# Mutating a minibinder against a plant annexin

A phenylalanine in a loop is the landmark of this site, which lies on an annexin from a flowering plant (Mesangiospermae). Beside it runs a largely hydrophobic stretch of helix, with polar and charged residues around the edges.

Target sequence: MVAYVVTPRHEGPEVDRMMVETDAEALFKAGEKWLGTDEKTFIRIFSERSKAHLATVKSAYRSLYGKPLAKVVKKKTSGNFKFALLTILRCAVNPGKYFAKALHKAMKGLGTDETTLSRLIVTRAEIDMQDIKAEYFKKYGETLHGAVHSATFGVEGEFLLTLLGPKY

Starting binder, 68 residues: DFIRRAIERLRALAEKVPGDPALRRRIENFIKFFRGMPRKRDRLSPAELRLAAIAFEAFLDDFFDDDR

A model of the two together, with the target as the first chain:
Amino acid sequence: MVAYVVTPRHEGPEVDRMMVETDAEALFKAGEKWLGTDEKTFIRIFSERSKAHLATVKSAYRSLYGKPLAKVVKKKTSGNFKFALLTILRCAVNPGKYFAKALHKAMKGLGTDETTLSRLIVTRAEIDMQDIKAEYFKKYGETLHGAVHSATFGVEGEFLLTLLGPKY
Amino acid sequence: DFIRRAIERLRALAEKVPGDPALRRRIENFIKFFRGMPRKRDRLSPAELRLAAIAFEAFLDDFFDDDR
Repeated sequence: MVAYVVTPRHEGPEVDRMMVETDAEALFKAGEKWLGTDEKTFIRIFSERSKAHLATVKSAYRSLYGKPLAKVVKKKTSGNFKFALLTILRCAVNPGKYFAKALHKAMKGLGTDETTLSRLIVTRAEIDMQDIKAEYFKKYGETLHGAVHSATFGVEGEFLLTLLGPKY
Repeated sequence: DFIRRAIERLRALAEKVPGDPALRRRIENFIKFFRGMPRKRDRLSPAELRLAAIAFEAFLDDFFDDDR
């Protein structure tokens, strides 16, 4: 059994770059066959991947093949299938916005989901934390640093604040 | 059952945004989408229903999470 298919689609905040390129290539090949439609590939990828993953696939597709994935969907699909795919694609958000929402969600509610919060901060500190901080402030009107400071305490809280970097 | 409830939620949502024609149009297009889906469950594949549900949830997330 492979780890990336065990818990399909949901709460997969990390984006596997090899899988992104594989998915983009699969969608390209599926679109090229569309006098004989490979709708199964579109259904599989759009239904099994997270919003952040699909946003990255969207960007990779444009980079690799020179046109927006949405244009291919508009041209090669129709009816209810086209509508569902375009809706999902429109709502796919960049990784920074996705992770900002995930961090906020981990700190909201009756108590902080400290395991999720810690994992998100630790794994993203070396990747795109500055983008995440910017999207967090844009969406919620407070700094991520301030939110994490309010939601944590002790040595674990101090460690996480250090990983976030500057207070802004 | 899911389709009918989704249409009811979309209609209720449309009543809450009377001053935004573009957003109202998006909601009405989604209602049209659900009305165009097959009514008989034997004729609607599980994959198509799952895709429709994912699209609906993505729309609701975008609608409520954008904070515009």

The structures and changes in binding described here all come from computation, not from experiment.

At the start, binder helix 2 lies against target F83, while helix 3 covers target A84, T87, I88 and C91 and reaches the loop phenylalanine, target F81. Each variant is made from and compared with the best design so far, called the template. All mutations are in the binder, and target residues are labelled as such.

## M to Q at position 37, D to S at 66, D to E at 67

These are all loop positions: M37 grazes target N80, and D66 and D67 graze target K139. The variant scores below the template. It has no reliable pose, and such faint original contacts do not explain the loss.

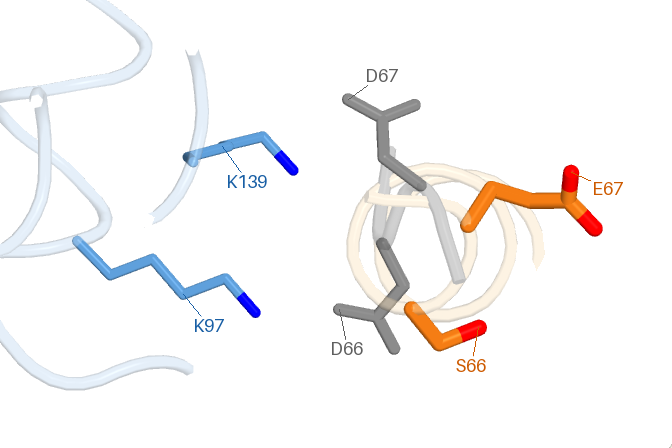
D to S at 66 and D to E at 67 are overlaid on the earlier pose near target K97 and K139, with old side chains gray, new ones orange and target residues blue. Each close-up shows one of several predicted models, with close polar atoms joined by dashes; the description keeps to bonds found in a majority of the models.

## I to Y at position 54, A to Y at 55

In helix 3, I54 rests on target S47 and I88, and A55 faces target A84, T87 and I88. The pair of tyrosines is predicted to weaken binding. No convincing pose emerges. A ring probably has too little room where alanine's methyl group sat, though either mutation could be responsible.

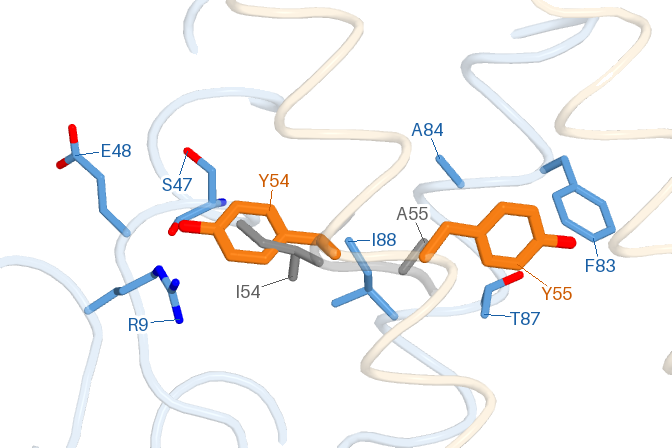
Both tyrosines, at 54 and 55, are laid onto the earlier pose near target S47, A84, T87 and I88.

## A to W at position 58

A58, farther along helix 3, touches only target C91. This mutation is predicted to be beneficial, and the variant becomes the template. The pose shifts, and W58 lies against target S50, K51, L54, I88 and C91. The broad indole ring likely covers nonpolar surface that alanine cannot reach, including the hydrocarbon stem of the lysine.

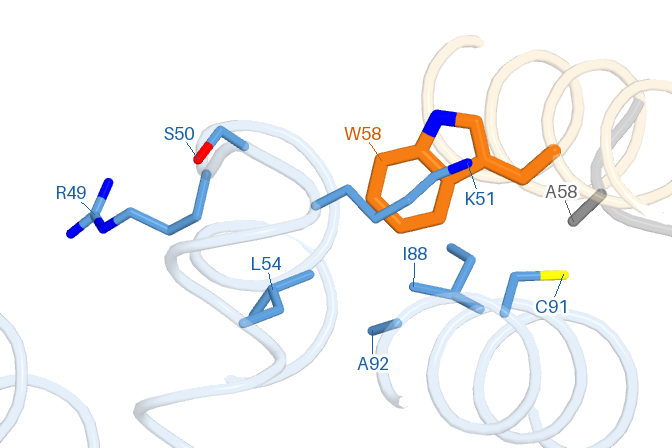
A to W at position 58 is shown with target S50, K51, L54, I88 and C91.

## A to R at position 53, F to V at 63, R to Q at 68

A53 and F63 in helix 3, and R68 at the chain's end, have no lasting contact with the target. The variant scores above the template, so all three mutations carry forward. The new residues make no steady contact either, which leaves the gain unexplained.

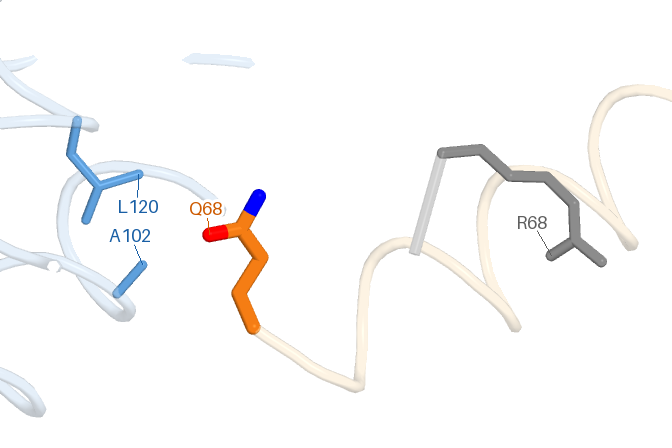
R to Q at position 68 appears near target A102 and L120, with the old binder laid onto the new pose.

## W to D at position 58

In the template, W58 spans target S50, K51, L54, I88, C91 and A92. Aspartate here is predicted to be deleterious. D58 forms a salt bridge with target R9 and still touches target K51 and C91, but the rest of the patch is lost, and binder F33 and M37 leave target F81. An ion pair apparently cannot repay the loss of so much buried surface.

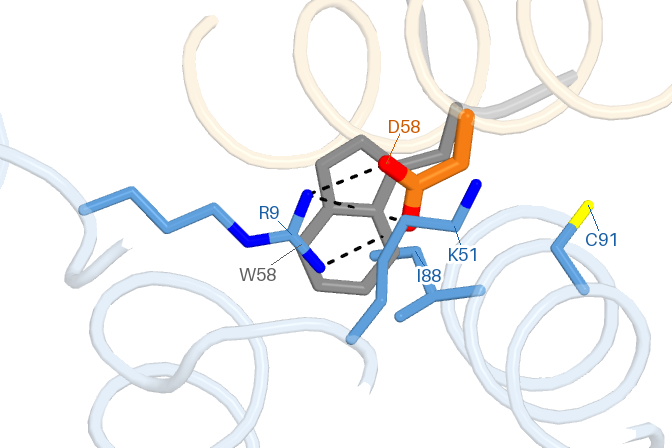
W to D at position 58 is drawn with target R9, K51, I88 and C91, the old binder overlaid on the new pose.

## L to M at position 51

L51 of helix 3 sits in a pocket formed by target I43, F46, S47, F81, A84, L85 and I88. The methionine variant is expected to be a weaker binder. M51 stays in the pocket but misses target A84 and I88. Both side chains are hydrophobic, so shape is the likely issue: branched leucine seems to fill the space better than a flexible, unbranched chain.

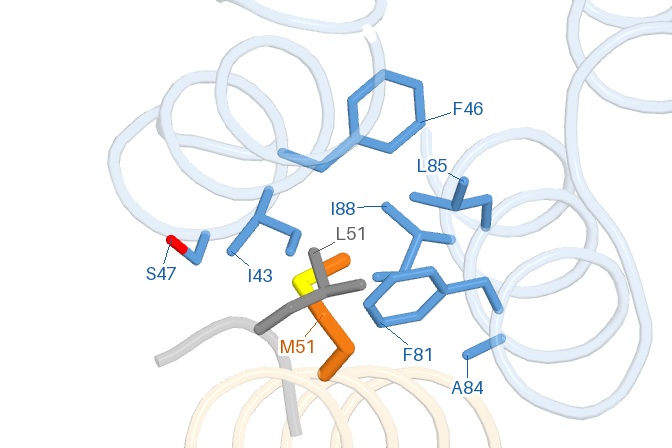
L to M at position 51 is shown among target I43, F46, F81, A84, L85 and I88.

## F to L at position 33, L to M at 44, Q to S at 68

F33 in helix 2 contacts target F81, F83 and A84, loop residue L44 leans on target F81, and Q68 is free. Together the mutations are predicted to weaken binding. L33 reaches target N80 and F83, while M44 and S68 only brush target N80 and K139, respectively. Binder positions 33, 37, 44 and 48 all lose target F81, so uncovering that ring is a plausible cause.

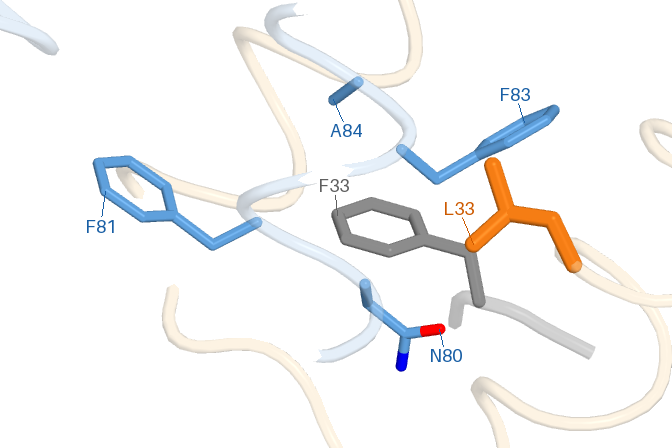
F to L at position 33 is shown beside target N80, F81, F83 and A84.

## F to T at position 30, L to P at 44, A to L at 47

F30 in helix 2 lies on target F83 and T87, L44 touches target F81, and A47 in helix 3 skims target I43 and S47. This variant scores far below the template. L47 does settle against target I43, but T30 hardly reaches target F83 and P44 loses contact. The missing ring and a proline-stiffened loop could both contribute.

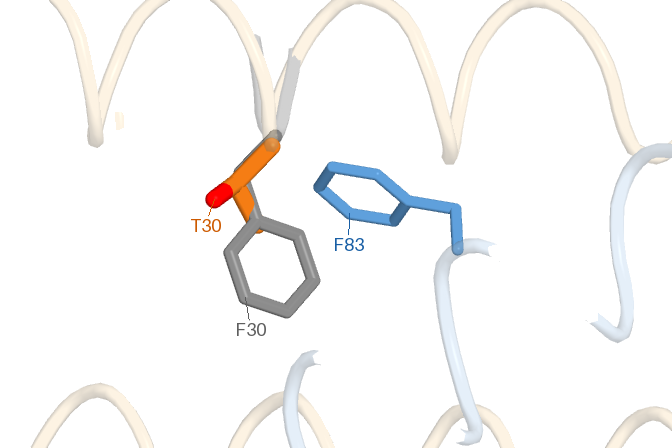
F to T at position 30 is drawn with target F83, the old binder placed on the new pose.

## F to Y at position 30, R to V at 50, L to T at 51

F30 contacts target F83 and T87, R50 in helix 3 forms a salt bridge with target E48, and L51 fills its pocket. The combination is predicted to be strongly deleterious, and no dependable pose is found. Small, polar threonine is a poor chemical match for the pocket, but the lost positive charge or the added hydroxyl at 30 may also matter.

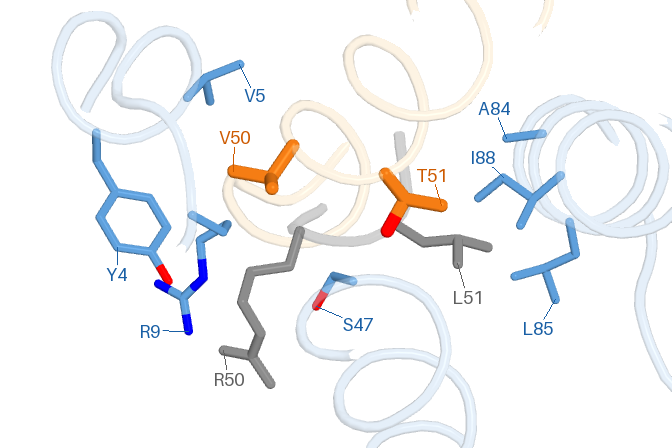
L to T at position 51 and R to V at 50 are shown with target S47, A84, L85 and I88.

## E to D at position 48, R to Y at 50

Binder E48 in helix 3 lies along target I43 and F81, while R50 pairs with the target's own E48. A weaker binder is expected from these mutations. D48 only grazes target F81, and Y50 touches target S47 without a salt bridge. Aspartate probably lacks the reach of glutamate, and tyrosine cannot replace arginine's charge.

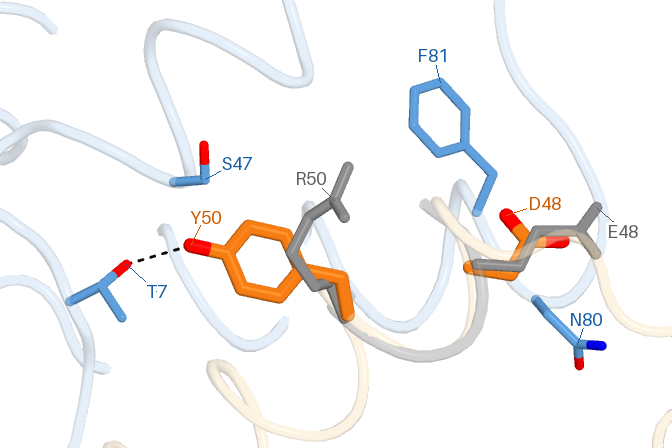
R to Y at position 50 and E to D at 48 appear near target S47 and F81, with the old binder overlaid on the new pose.

## E to R at position 48, R to F at 50, A to M at 55

Binder E48 contacts target I43 and F81, R50 pairs with target E48, and A55 nestles against target A84, T87 and I88. The variant is predicted to weaken binding sharply. Its pose is uncertain, so crowding at 55 and the altered charges remain suspects that cannot be separated.

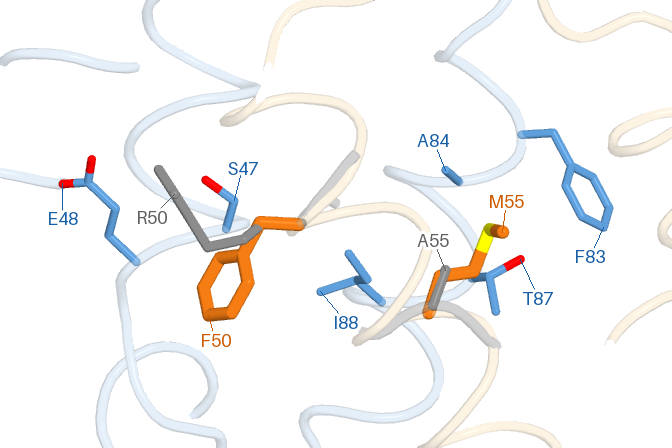
A to M at position 55 and R to F at 50 are laid onto the earlier pose near target E48, A84, T87 and I88.

## M to F at position 37, L to F at 51

M37 rests on target F81, which also lines the pocket around L51. With both mutations, the design scores far below the template and cannot be placed with confidence. A rigid ring may be too bulky for the pocket, although the mutation at 37 is not tested alone.

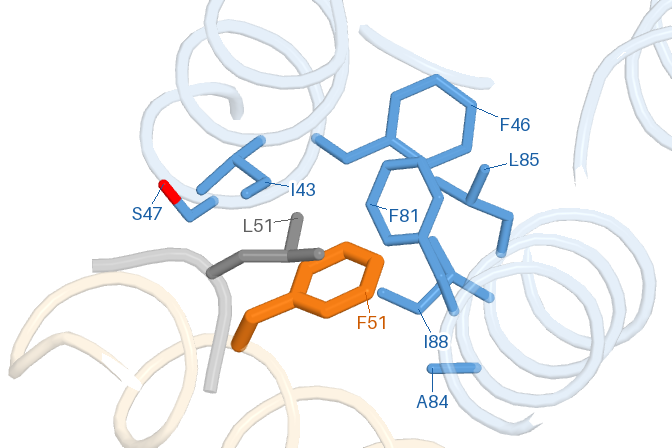
L to F at position 51 is shown among target I43, F46, F81, L85 and I88.

## F to N at position 33

F33 lies across target F81, F83 and A84. Asparagine is predicted to be deleterious. Of those partners, N33 keeps only target F83, and a new hydrogen bond from the backbone of binder G36 to target N80 does not make up the difference. A small amide likely covers this nonpolar surface less well than a ring.

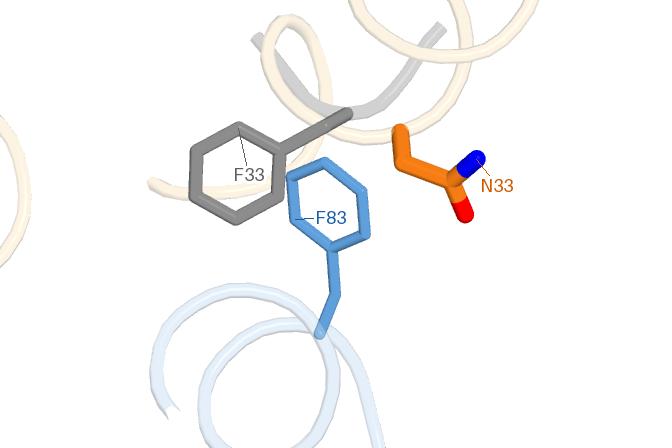
F to N at position 33 is drawn with target F83, the old binder laid onto the new pose.

## A to G at position 55

The methyl group of A55 meets target A84, T87 and I88. Removing it is predicted to weaken binding greatly. G55 makes only glancing contact with target T87 and I88, and binder F33 loses target F81 and A84, though binder D65 gains a salt bridge with target K101. Glycine probably leaves a cavity in the middle of the interface and also makes the helix less stable.

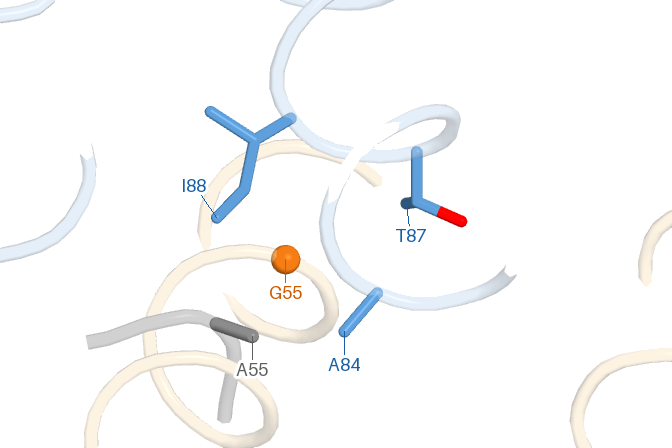
A to G at position 55 is shown facing target A84, T87 and I88.

## A to L at position 52, I to V at 54, D to S at 65

A52 in helix 3 and D65 in the tail have no steady partner, while I54 touches target S47 and I88. This variant is expected to be a stronger binder and becomes the template. L52 now reaches target F81, as binder F33 gives up that contact. V54 keeps target I88, and S65 stays free. Leucine against the aromatic ring is a plausible source of the gain, but no variant isolates it.

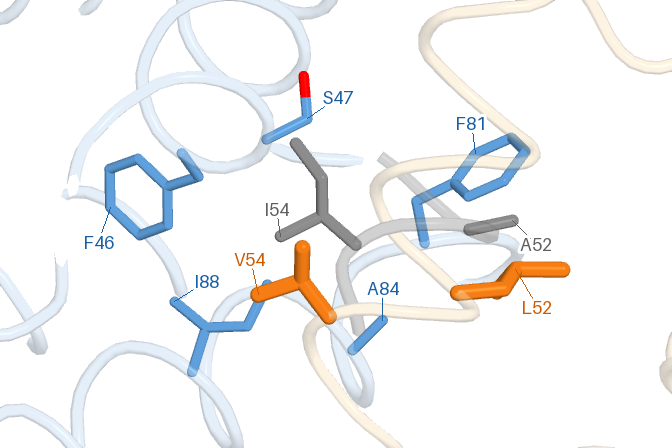
I to V at position 54 and A to L at 52 are shown with target S47, F81 and I88.

## D to S at position 1, F to Y at 33

D1 makes no steady contact, and F33 now rests on target F83 and A84. The pair is predicted to be beneficial, and both mutations carry forward. Y33 keeps those contacts, adds target N80 and forms a hydrogen bond to its backbone. Tyrosine seems to suit a spot where nonpolar surface meets an accessible loop backbone. S1 has no lasting partner, though an indirect contribution is possible.

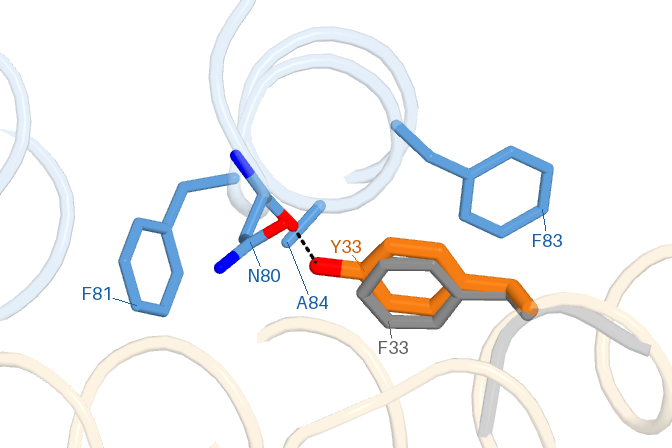
F to Y at position 33 is drawn with target N80, F81, F83 and A84, the old binder overlaid on the new pose.

## F to M at position 30, A to D at 47

F30 sits on target F83 and T87, and A47 lightly touches target I43 and S47. The result scores far below the template. M30 keeps the same partners and D47 presses on target I43, so lost contacts do not account for the drop. Methionine may be a poor substitute for a flat ring, and a carboxylate against isoleucine may be costly to desolvate.

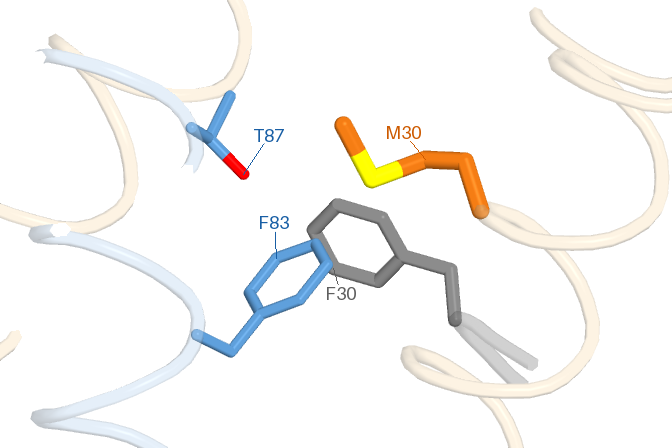
F to M at position 30 is shown with target F83 and T87.

## F to M at position 30, R to E at 43

F30, on target F83 and T87, is mutated this time along with R43, a loop residue without a steady partner. The variant is predicted to be strongly deleterious. M30 holds only target F83, E43 stays free, and binder L44 slips off target F81. Two large losses sharing this methionine suggest that the phenylalanine matters, although each includes a newly added acid as well.

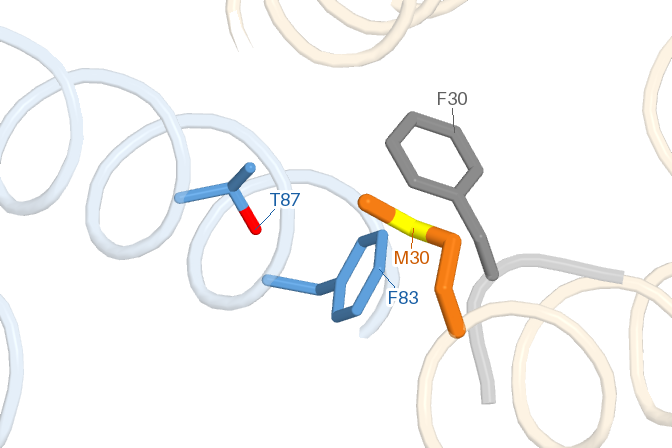
F to M at position 30 in this variant is drawn beside target F83 and T87.

## R to W at position 26, Y to W at 33, D to V at 66

R26 in helix 2 sits near the like charge of target R90. Y33 contacts target N80, F83 and A84 and bonds to the loop backbone, while D66 brushes target Y98. The variant is expected to be a much weaker binder. W26 spreads over target F83, L86, T87 and R90, and V66 grazes target K105. W33 keeps its neighbors but lacks the hydrogen bond, and binder L44, E48 and L52 all lose target F81. The larger rings may push the binder off that loop, outweighing any relief of charge repulsion.

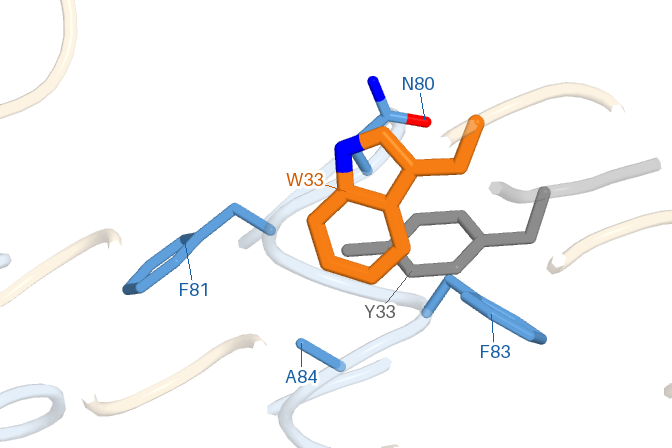
Y to W at position 33 is shown with target N80, F81, F83 and A84.

## What this target wants from a binder

The best design is the template completed by D to S at position 1 and F to Y at 33. It also carries L52, R53, V54, W58, V63, S65 and Q68. Its modelled interface is confident, and it is predicted to bind much more strongly than the starting design.

Final sequence: SFIRRAIERLRALAEKVPGDPALRRRIENFIKYFRGMPRKRDRLSPAELRLLRVAFEWFLDDVFSDDQ

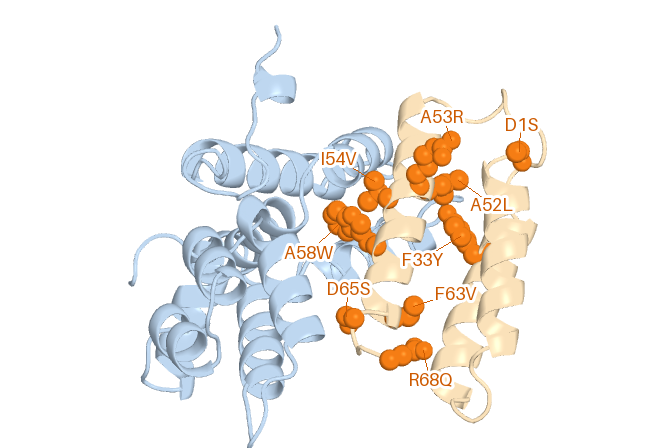
The final complex shows the target in pale blue and the binder in pale orange, with side chains that differ from the start as orange spheres.

The predictions favor a hydrophobic face on binder helix 3 with each side chain sized to its place. The clearest cases, backed by single mutations, are leucine at 51 in the pocket by target F46 and L85, alanine at 55 against target A84, T87 and I88, and tryptophan at 58 beside target L54 and C91.

On helix 2 they favor aromatic rings against target F83: phenylalanine at 30, and at 33 a tyrosine that can bond to the backbone of target N80. Binder L44, E48 and L52 cover target F81. At the rim, R50 pairs with target E48 and D61 with target K51. Support for these choices comes mostly from combined mutations, and D61 is never varied.

The predictions argue against glycine at 55, methionine at 51, and small polar residues at 33 or 58. Less directly, they discourage bulk at 55, threonine or phenylalanine at 51, replacing F30 or R50, and gaining contacts elsewhere at the cost of uncovering target F81.